# Designing a minibinder for a DUF1542 domain

The surface this binder covers is mostly helical, with a short loop between two of the helices. It belongs to a DUF1542 domain-containing protein from Staphylococcus saccharolyticus. Nothing here is measured in a lab: every structure and outcome is a computed prediction.

Target sequence: MHQSAHAKTNDINQNTQATLDERNEAITNVNREKDQALQNINDAQTNDNVREAESNGNRAIQQVALKVRKK

Starting binder, 93 residues: MSRELINLKLKALVEWIEDNEDDVNPTIIEIGRKSIKKAIKDLLPETDDEEERKILEKFKKIVDSEPNPDPKEFKELMKEFKPFLKKILKKRQ

Predicted starting complex, target first:
Amino acid sequence: MHQSAHAKTNDINQNTQATLDERNEAITNVNREKDQALQNINDAQTNDNVREAESNGNRAIQQVALKVRKK
Amino acid sequence: MSRELINLKLKALVEWIEDNEDDVNPTIIEIGRKSIKKAIKDLLPETDDEEERKILEKFKKIVDSEPNPDPKEFKELMKEFKPFLKKILKKRQ
């Protein structure tokens, strides 16, 4: 989860075709998914549930879209 | 709760702190406070080190306080809590 979030954030920040607002919106969504994953991990009652929460969080982070408007 | 489960949650919390420790806002404070409270609740029954217990009680007092810590206070909390958690995790390997 941590490594996936770092990689995604780096990709977003390096996208020179996106505006600052577009990059910030995507980064906000990555941070929201990280925060949700932490809450799901905290609520987990088994090791398997922790692994599921980590996997779901990584998938959600990777699926965050950086929407670049044509300029 | 098993020691393994606690350790998995602590590792996730350390990683979250590393991601957020330099950019703290009210949302981060609320999520972090809740997560740190839960980590302390999990660790207190398990610790057999009096110094660790004293440190946990200090952190507990901070995160139980109302209102929520302001961003500066919470940032300082994370700077202390992260190394503490890493030390615990290293001892348990």
């Amino acid at each position: 989860m941590h490594q996936s979030a770092h990689a995604k954030t780096n990709d977003i920040n390096q996208n020179t075709q996106a505006t600052l607002d577009e990059r910030n919106e995507a980064i906000t969504n990555v941070n929201r998914e990280k925060d949700q994953a932490l809450q799901n991990i905290n609520d987990a009652q088994t090791n398997d549930n922790v692994r599921e929460a980590e996997s779901n969080g990584n998938r959600a982070i990777q699926q965050v879209a950086l929407k670049v408007r044509k300029k | 709760m098993s020691r393994e489960l606690i350790n998995l949650k602590l590792k996730a919390l350390v990683e979250w702190i590393e991601d957020n420790e330099d950019d703290v806002n009210p949302t981060i404070i609320e999520i972090g406070r809740k997560s740190i409270k839960k980590a302390i609740k999990d660790l207190l029954p398990e610790t057999d080190d009096e110094e660790e217990r004293k440190i946990l009680e200090k952190f507990k007092k901070i995160v139980d306080s109302e209102p929520n810590p302001d961003p500066k206070e919470f940032k300082e909390l994370m700077k202390e809590f992260k190394p503490f958690l890493k030390k615990i995790l290293k001892k348990r390997q």

The binder meets the target with its first and second helices. Each round applies one or more swaps to the baseline, the best design so far, and compares the result with it.

## Round 1: I31V and S35F

Do I31V and S35F together improve predicted binding? No, they are a regression.

Both sit in the binder's second helix. Ile31 rests against target Asp35, a contact the shorter valine loses. Binder Ser35 touches target Leu38 and hydrogen-bonds to target Asn42, whereas phenylalanine lies against Leu38 and Gln39 without that bond. A new salt bridge from binder Lys38 to target Asp43 does not make up the difference. This round cannot separate the two swaps, and the baseline stays.

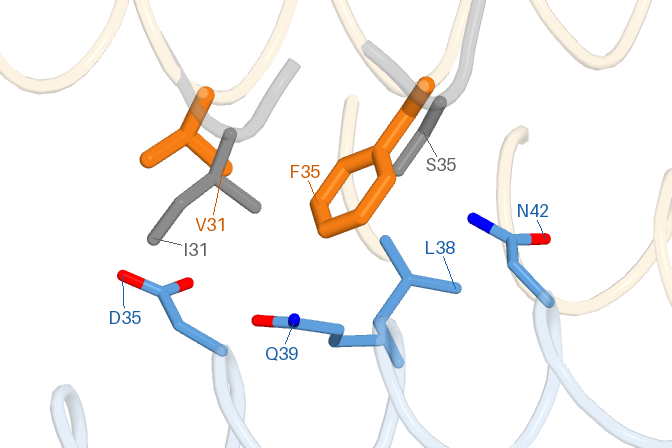
S35F and I31V beside target Asp35, Leu38, Gln39 and Asn42, with old side chains gray, new ones orange and target residues blue. Only one of the repeated predictions is pictured each time, with dashes for its possible hydrogen bonds; a bond that most other predictions lack is treated as absent in the text.

## Round 2: K87S

Is K87S likely to make the binder stickier? No, predicted binding is about the same.

Neither lysine nor serine at this spot in the binder's fourth helix keeps contact with the target, which probably explains the indifference. The swap is not kept.

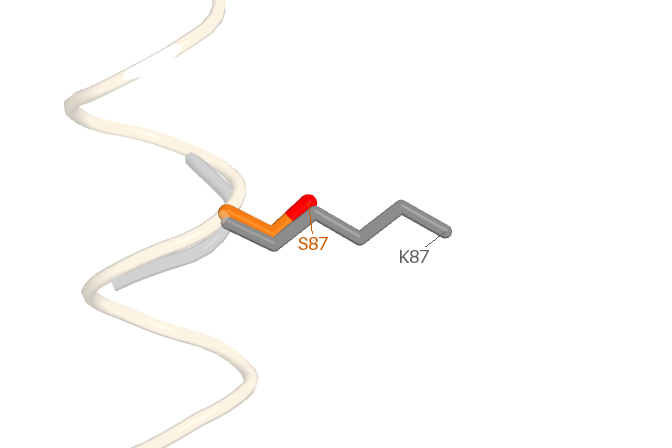
K87S, with no target residue close enough to draw.

## Round 3: K34L

Is K34L a help, a hindrance or neither for predicted binding? A hindrance.

Binder Lys34, in the second helix, has no lasting target contact, yet with leucine there the variant cannot be placed reliably on the target. The contacts do not explain this. Lysine stays.

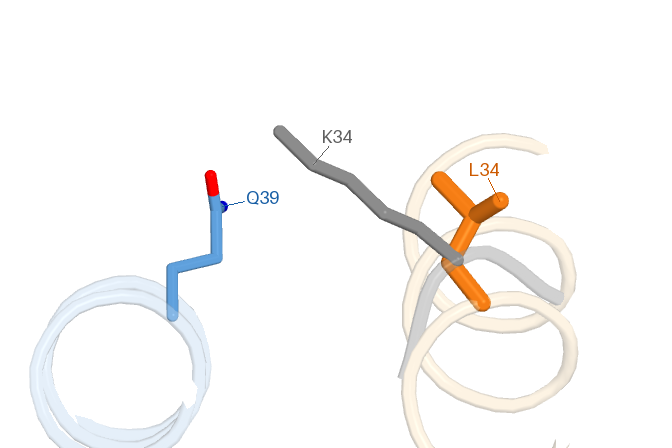
K34L near target Gln39.

## Round 4: I31Y

Does I31Y represent an improvement in modelled binding? No, it is a step back.

Binder Ile31 touches only target Asp35. Tyrosine also reaches target Leu38 and Gln39 and hydrogen-bonds to their backbone. The ring may be too bulky for the helices to sit comfortably together, though the contacts show no clear fault. More contact need not mean a better design, and the swap is dropped.

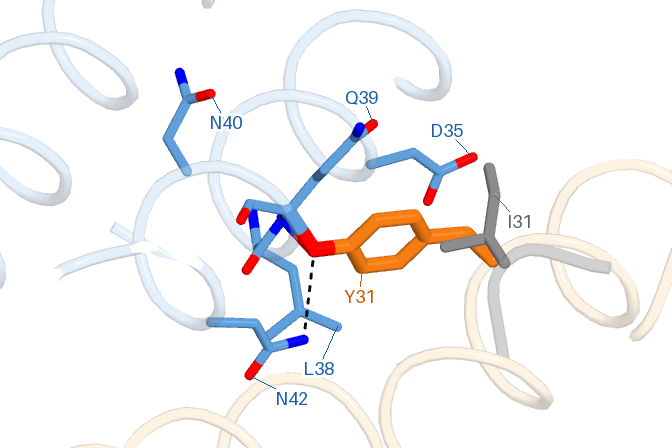
I31Y beside target Asp35, Leu38, Gln39, Asn40 and Asn42.

## Round 5: D19Y

Should D19Y make the binder cling more tightly? Yes, it is predicted to be stickier.

Asp19, in the binder's first helix, hydrogen-bonds to target His2 and forms a salt bridge with target Lys34. Tyrosine gives up those bonds but spreads across target His2, Ala5, His6 and Lys34, and hydrogen-bonds to target Thr9 and Asn31. Covering this patch with a broad ring seems worth more than an exposed charge pair, even though binder Ser35 loses touch with target Leu38. The D19Y design becomes the baseline.

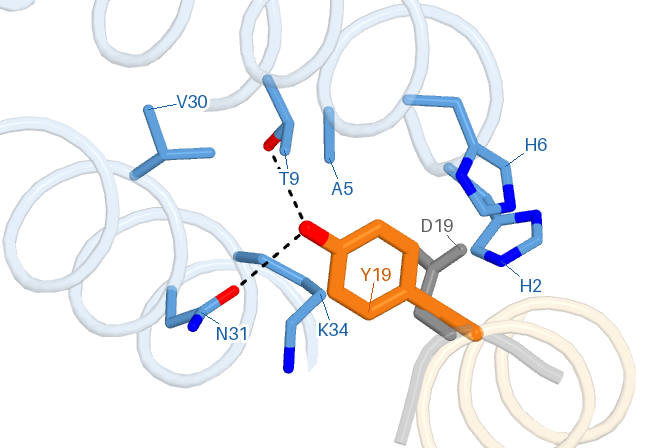
D19Y among target His2, Ala5, His6, Thr9, Val30, Asn31 and Lys34.

## Round 6: L8K and N20Y

What is the verdict on L8K with N20Y? They are a major hindrance to predicted binding.

In the binder's first helix, Leu8 nestles against target Asn47 and Val50, and Asn20 hydrogen-bonds to target Lys34. The variant has no dependable binding position. A charge beside the nonpolar Val50 could be responsible, as could a bulky ring replacing the asparagine. Neither swap is kept.

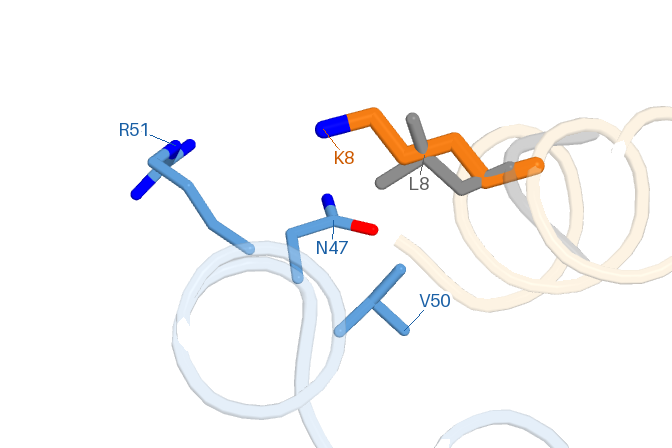
L8K beside target Asn47, Val50 and Arg51.

## Round 7: S35F

Does S35F on its own improve predicted binding? No, it is a large regression.

Binder Ser35 hydrogen-bonds to target Asn42, and with phenylalanine the modelled complex becomes uncertain. The ring cannot make that bond and may crowd the target helix. This makes S35F a likely contributor in round 1, although the baseline differs. Serine stays.

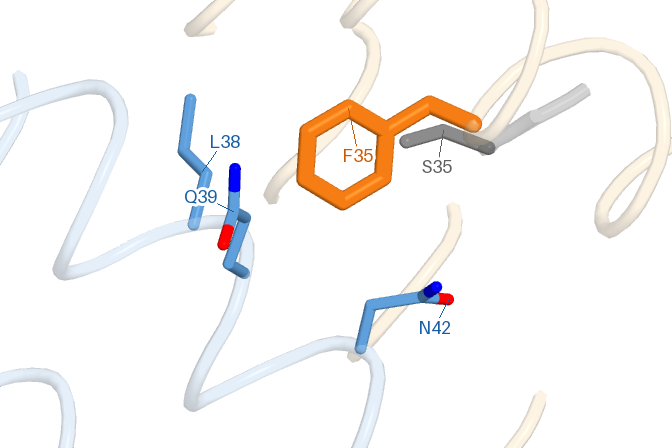
S35F beside target Leu38, Gln39 and Asn42.

## Round 8: E4K and Y19F

Are E4K and Y19F likely to make the binder stickier? No, it is likely far less sticky.

Glu4, early in the binder's first helix, hydrogen-bonds to target Asn47 and, in this baseline, forms a salt bridge with target Arg51. Lysine would set positive charge against positive. Phenylalanine at binder position 19 keeps the ring but lacks the hydroxyl for bonding to target Thr9 and Asn31. No convincing complex emerges, so the blame cannot be divided, and both swaps are discarded.

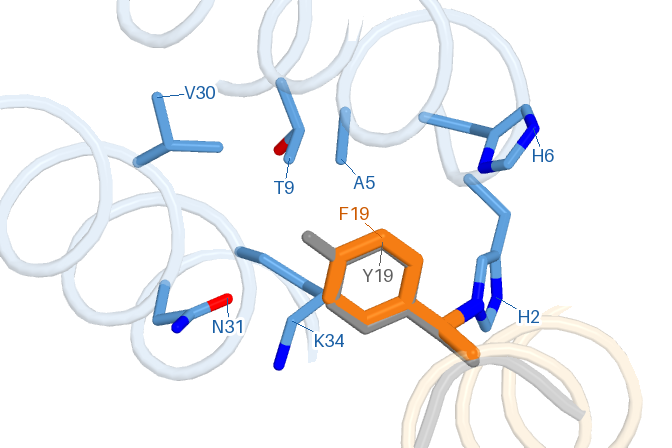
Y19F among target His2, Ala5, His6, Thr9, Val30, Asn31 and Lys34.

## Round 9: E4K and L5D

Do E4K and L5D help or hinder in the prediction? They hinder, severely.

Binder Leu5, next to Glu4, lies along target Gln45, Thr46 and Asn47, with a backbone hydrogen bond to Asn47. Aspartate would put a charge where leucine covers this loop, while Lys4 again faces target Arg51. Either could explain why the variant finds no clear docking position. The baseline holds.

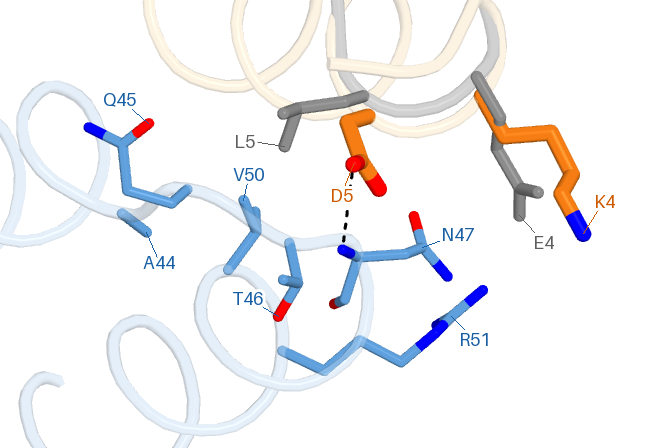
L5D and E4K beside target Ala44, Gln45, Thr46, Asn47, Val50 and Arg51.

## Round 10: W16Y and S35F

Is the variant with W16Y and S35F an improvement? No, predicted binding falls sharply.

Trp16, in the binder's first helix, leans on target Leu38 and hydrogen-bonds to target Asp35, while binder Ser35 bonds to target Asn42. The variant's placement is unreliable. Since S35F alone already does this, the round says little about tyrosine at position 16. Neither swap carries forward.

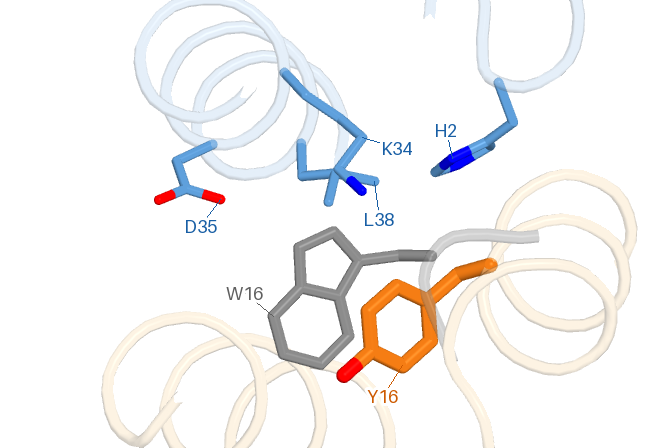
W16Y beside target His2, Lys34, Asp35 and Leu38.

## Round 11: E4A and E15R

Would E4A with E15R tighten the binder's grip? No, the expected grip is much weaker.

Alanine at binder position 4 cannot reproduce glutamate's bonds to target Asn47 and Arg51. Further along the same helix, Glu15 touches target His2, and arginine reverses its charge. The model offers no trustworthy arrangement, and either swap may be responsible. Both are dropped.

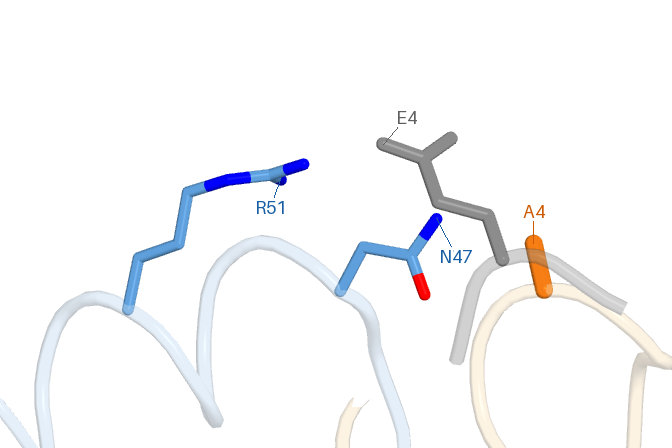
E4A beside target Asn47 and Arg51.

## Round 12: S35L

Is S35L a help, a hindrance or neither? A large hindrance to predicted binding.

Like phenylalanine, leucine is larger than binder Ser35 and cannot replace its hydrogen bond to target Asn42. Again the binder's position becomes uncertain. This spot appears to need a small side chain, a polar one, or both, and serine remains.

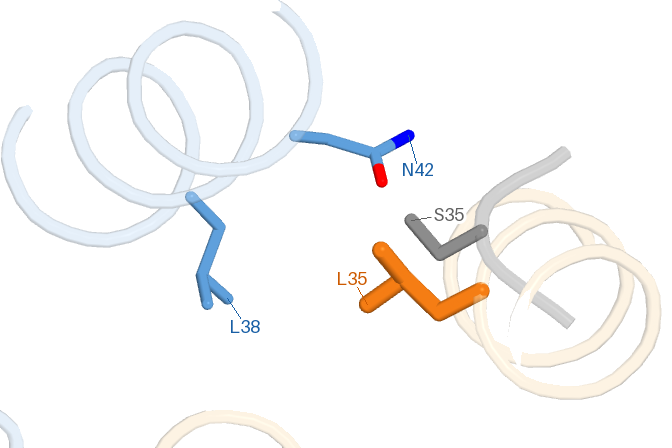
S35L beside target Leu38 and Asn42.

## Round 13: N7S

Does N7S improve computed binding? Yes, it is an improvement.

Position 7 lies in the binder's first helix, but neither asparagine nor serine holds a contact with the target, so the contacts leave the gain unexplained. N7S joins D19Y in the baseline.

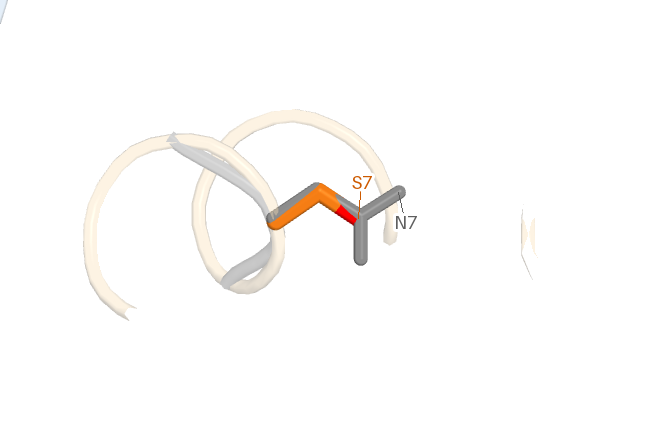
N7S, with no target residue near enough to draw.

## Round 14: E4R and W16R

Are E4R and W16R likely to give a stickier binder? No, likely a much less sticky one.

Arginine at binder position 4 would face target Arg51 with a like charge. At position 16 it removes the tryptophan ring that now covers target His2 and Leu38 and bonds to target Asp35. The variant cannot be docked with any certainty, and the two effects cannot be separated. The baseline is unchanged.

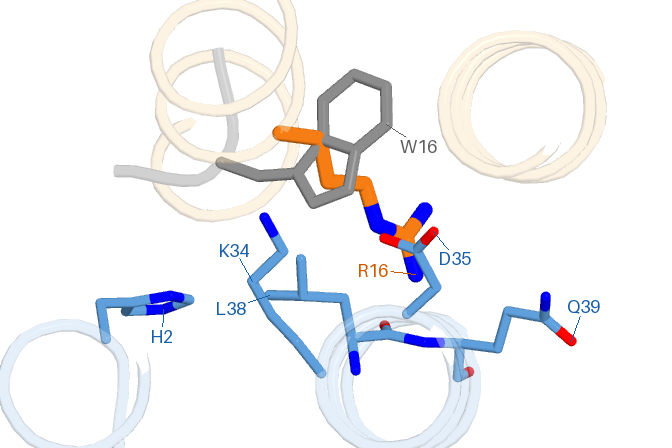
W16R beside target His2, Lys34, Asp35, Leu38 and Gln39.

## Round 15: I31V and R33K

How do I31V and R33K bear on predicted binding? Together they help.

Both lie in the binder's second helix. This time Val31 keeps isoleucine's contact with target Asp35, while neither arginine nor lysine at position 33 engages the target steadily. The contacts reveal no cause, and neither swap can take sole credit. Both enter the baseline.

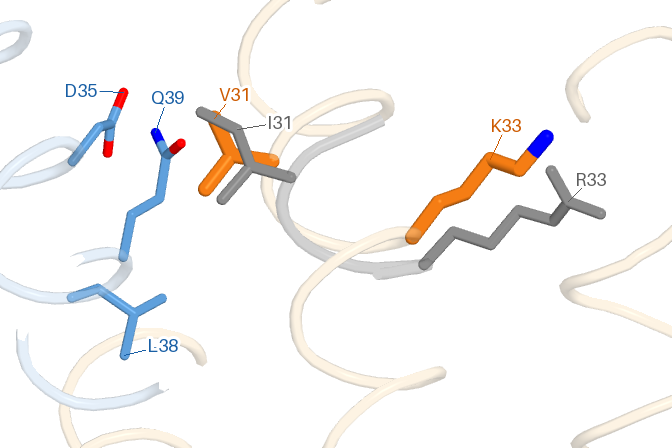
I31V and R33K near target Asp35, Leu38 and Gln39.

## Round 16: Y19D

Does Y19D, restoring aspartate, improve modelled binding? No, it is a regression.

Binder Asp19 recovers its hydrogen bond to target His2 and salt bridge with target Lys34, and binder Ser35 touches target Leu38 again. However, tyrosine's coverage of target Ala5 and His6 disappears, as do binder Trp16's contact with His2 and binder Asn20's bond to Lys34. Tyr19 shows no hydrogen bonds in this baseline, so its advantage probably comes largely from the ring's fit. Tyrosine stays.

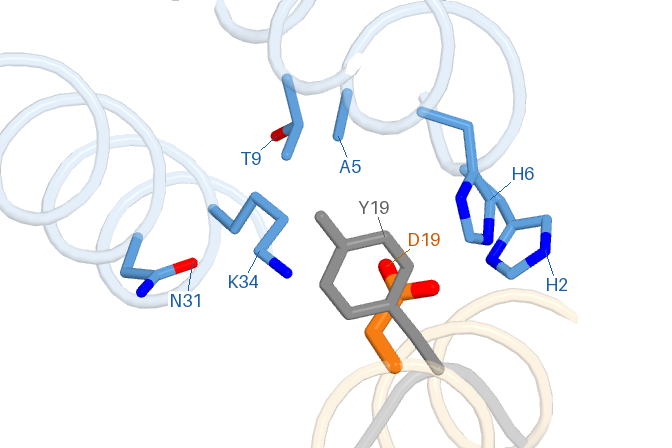
Y19D among target His2, Ala5, His6, Thr9, Asn31 and Lys34.

## What this target wants

The best design comes from round 15 and carries N7S, D19Y, I31V and R33K. Its interface is modelled with confidence, and its predicted binding is far better than the starting binder's.

Final binder: MSRELISLKLKALVEWIEYNEDDVNPTIIEVGKKSIKKAIKDLLPETDDEEERKILEKFKKIVDSEPNPDPKEFKELMKEFKPFLKKILKKRQ

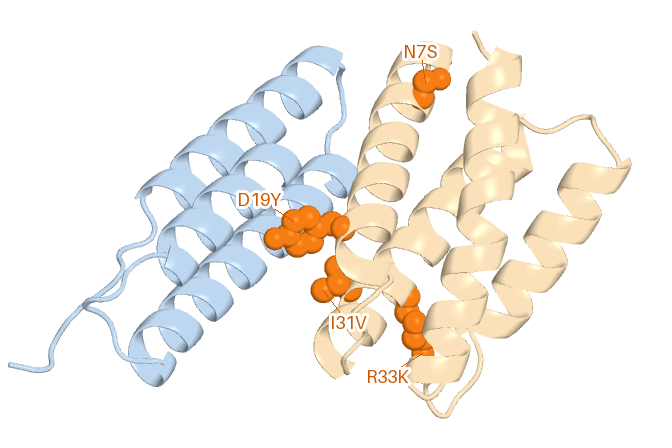
The whole final complex, with the target pale blue, the binder pale orange and side chains that differ from the start as orange spheres.

The binder's first helix carries most of the interface. The predictions favor tyrosine over aspartate at position 19, covering target His2, Ala5, His6 and Lys34. They also favor keeping acidic Glu4 opposite target Asn47 and Arg51, nonpolar Leu5 and Leu8 along the target's loop and Val50, and Trp16 against target Leu38 and Asp35. Binder Glu15 and Asn20 add contacts to target His2 and Lys34, respectively. These six positions are changed only in paired swaps, so their individual importance is inferred. Binder Lys9 and Ala12 meet target Ile41 but are untested.

On the second helix, the predictions favor a compact nonpolar residue at 31, facing target Asp35, and small, polar serine at 35, bonding to target Asn42. They weigh against bulky replacements at either site, against leucine for binder Lys34, and, more tentatively, against losing the negative charge at binder position 4.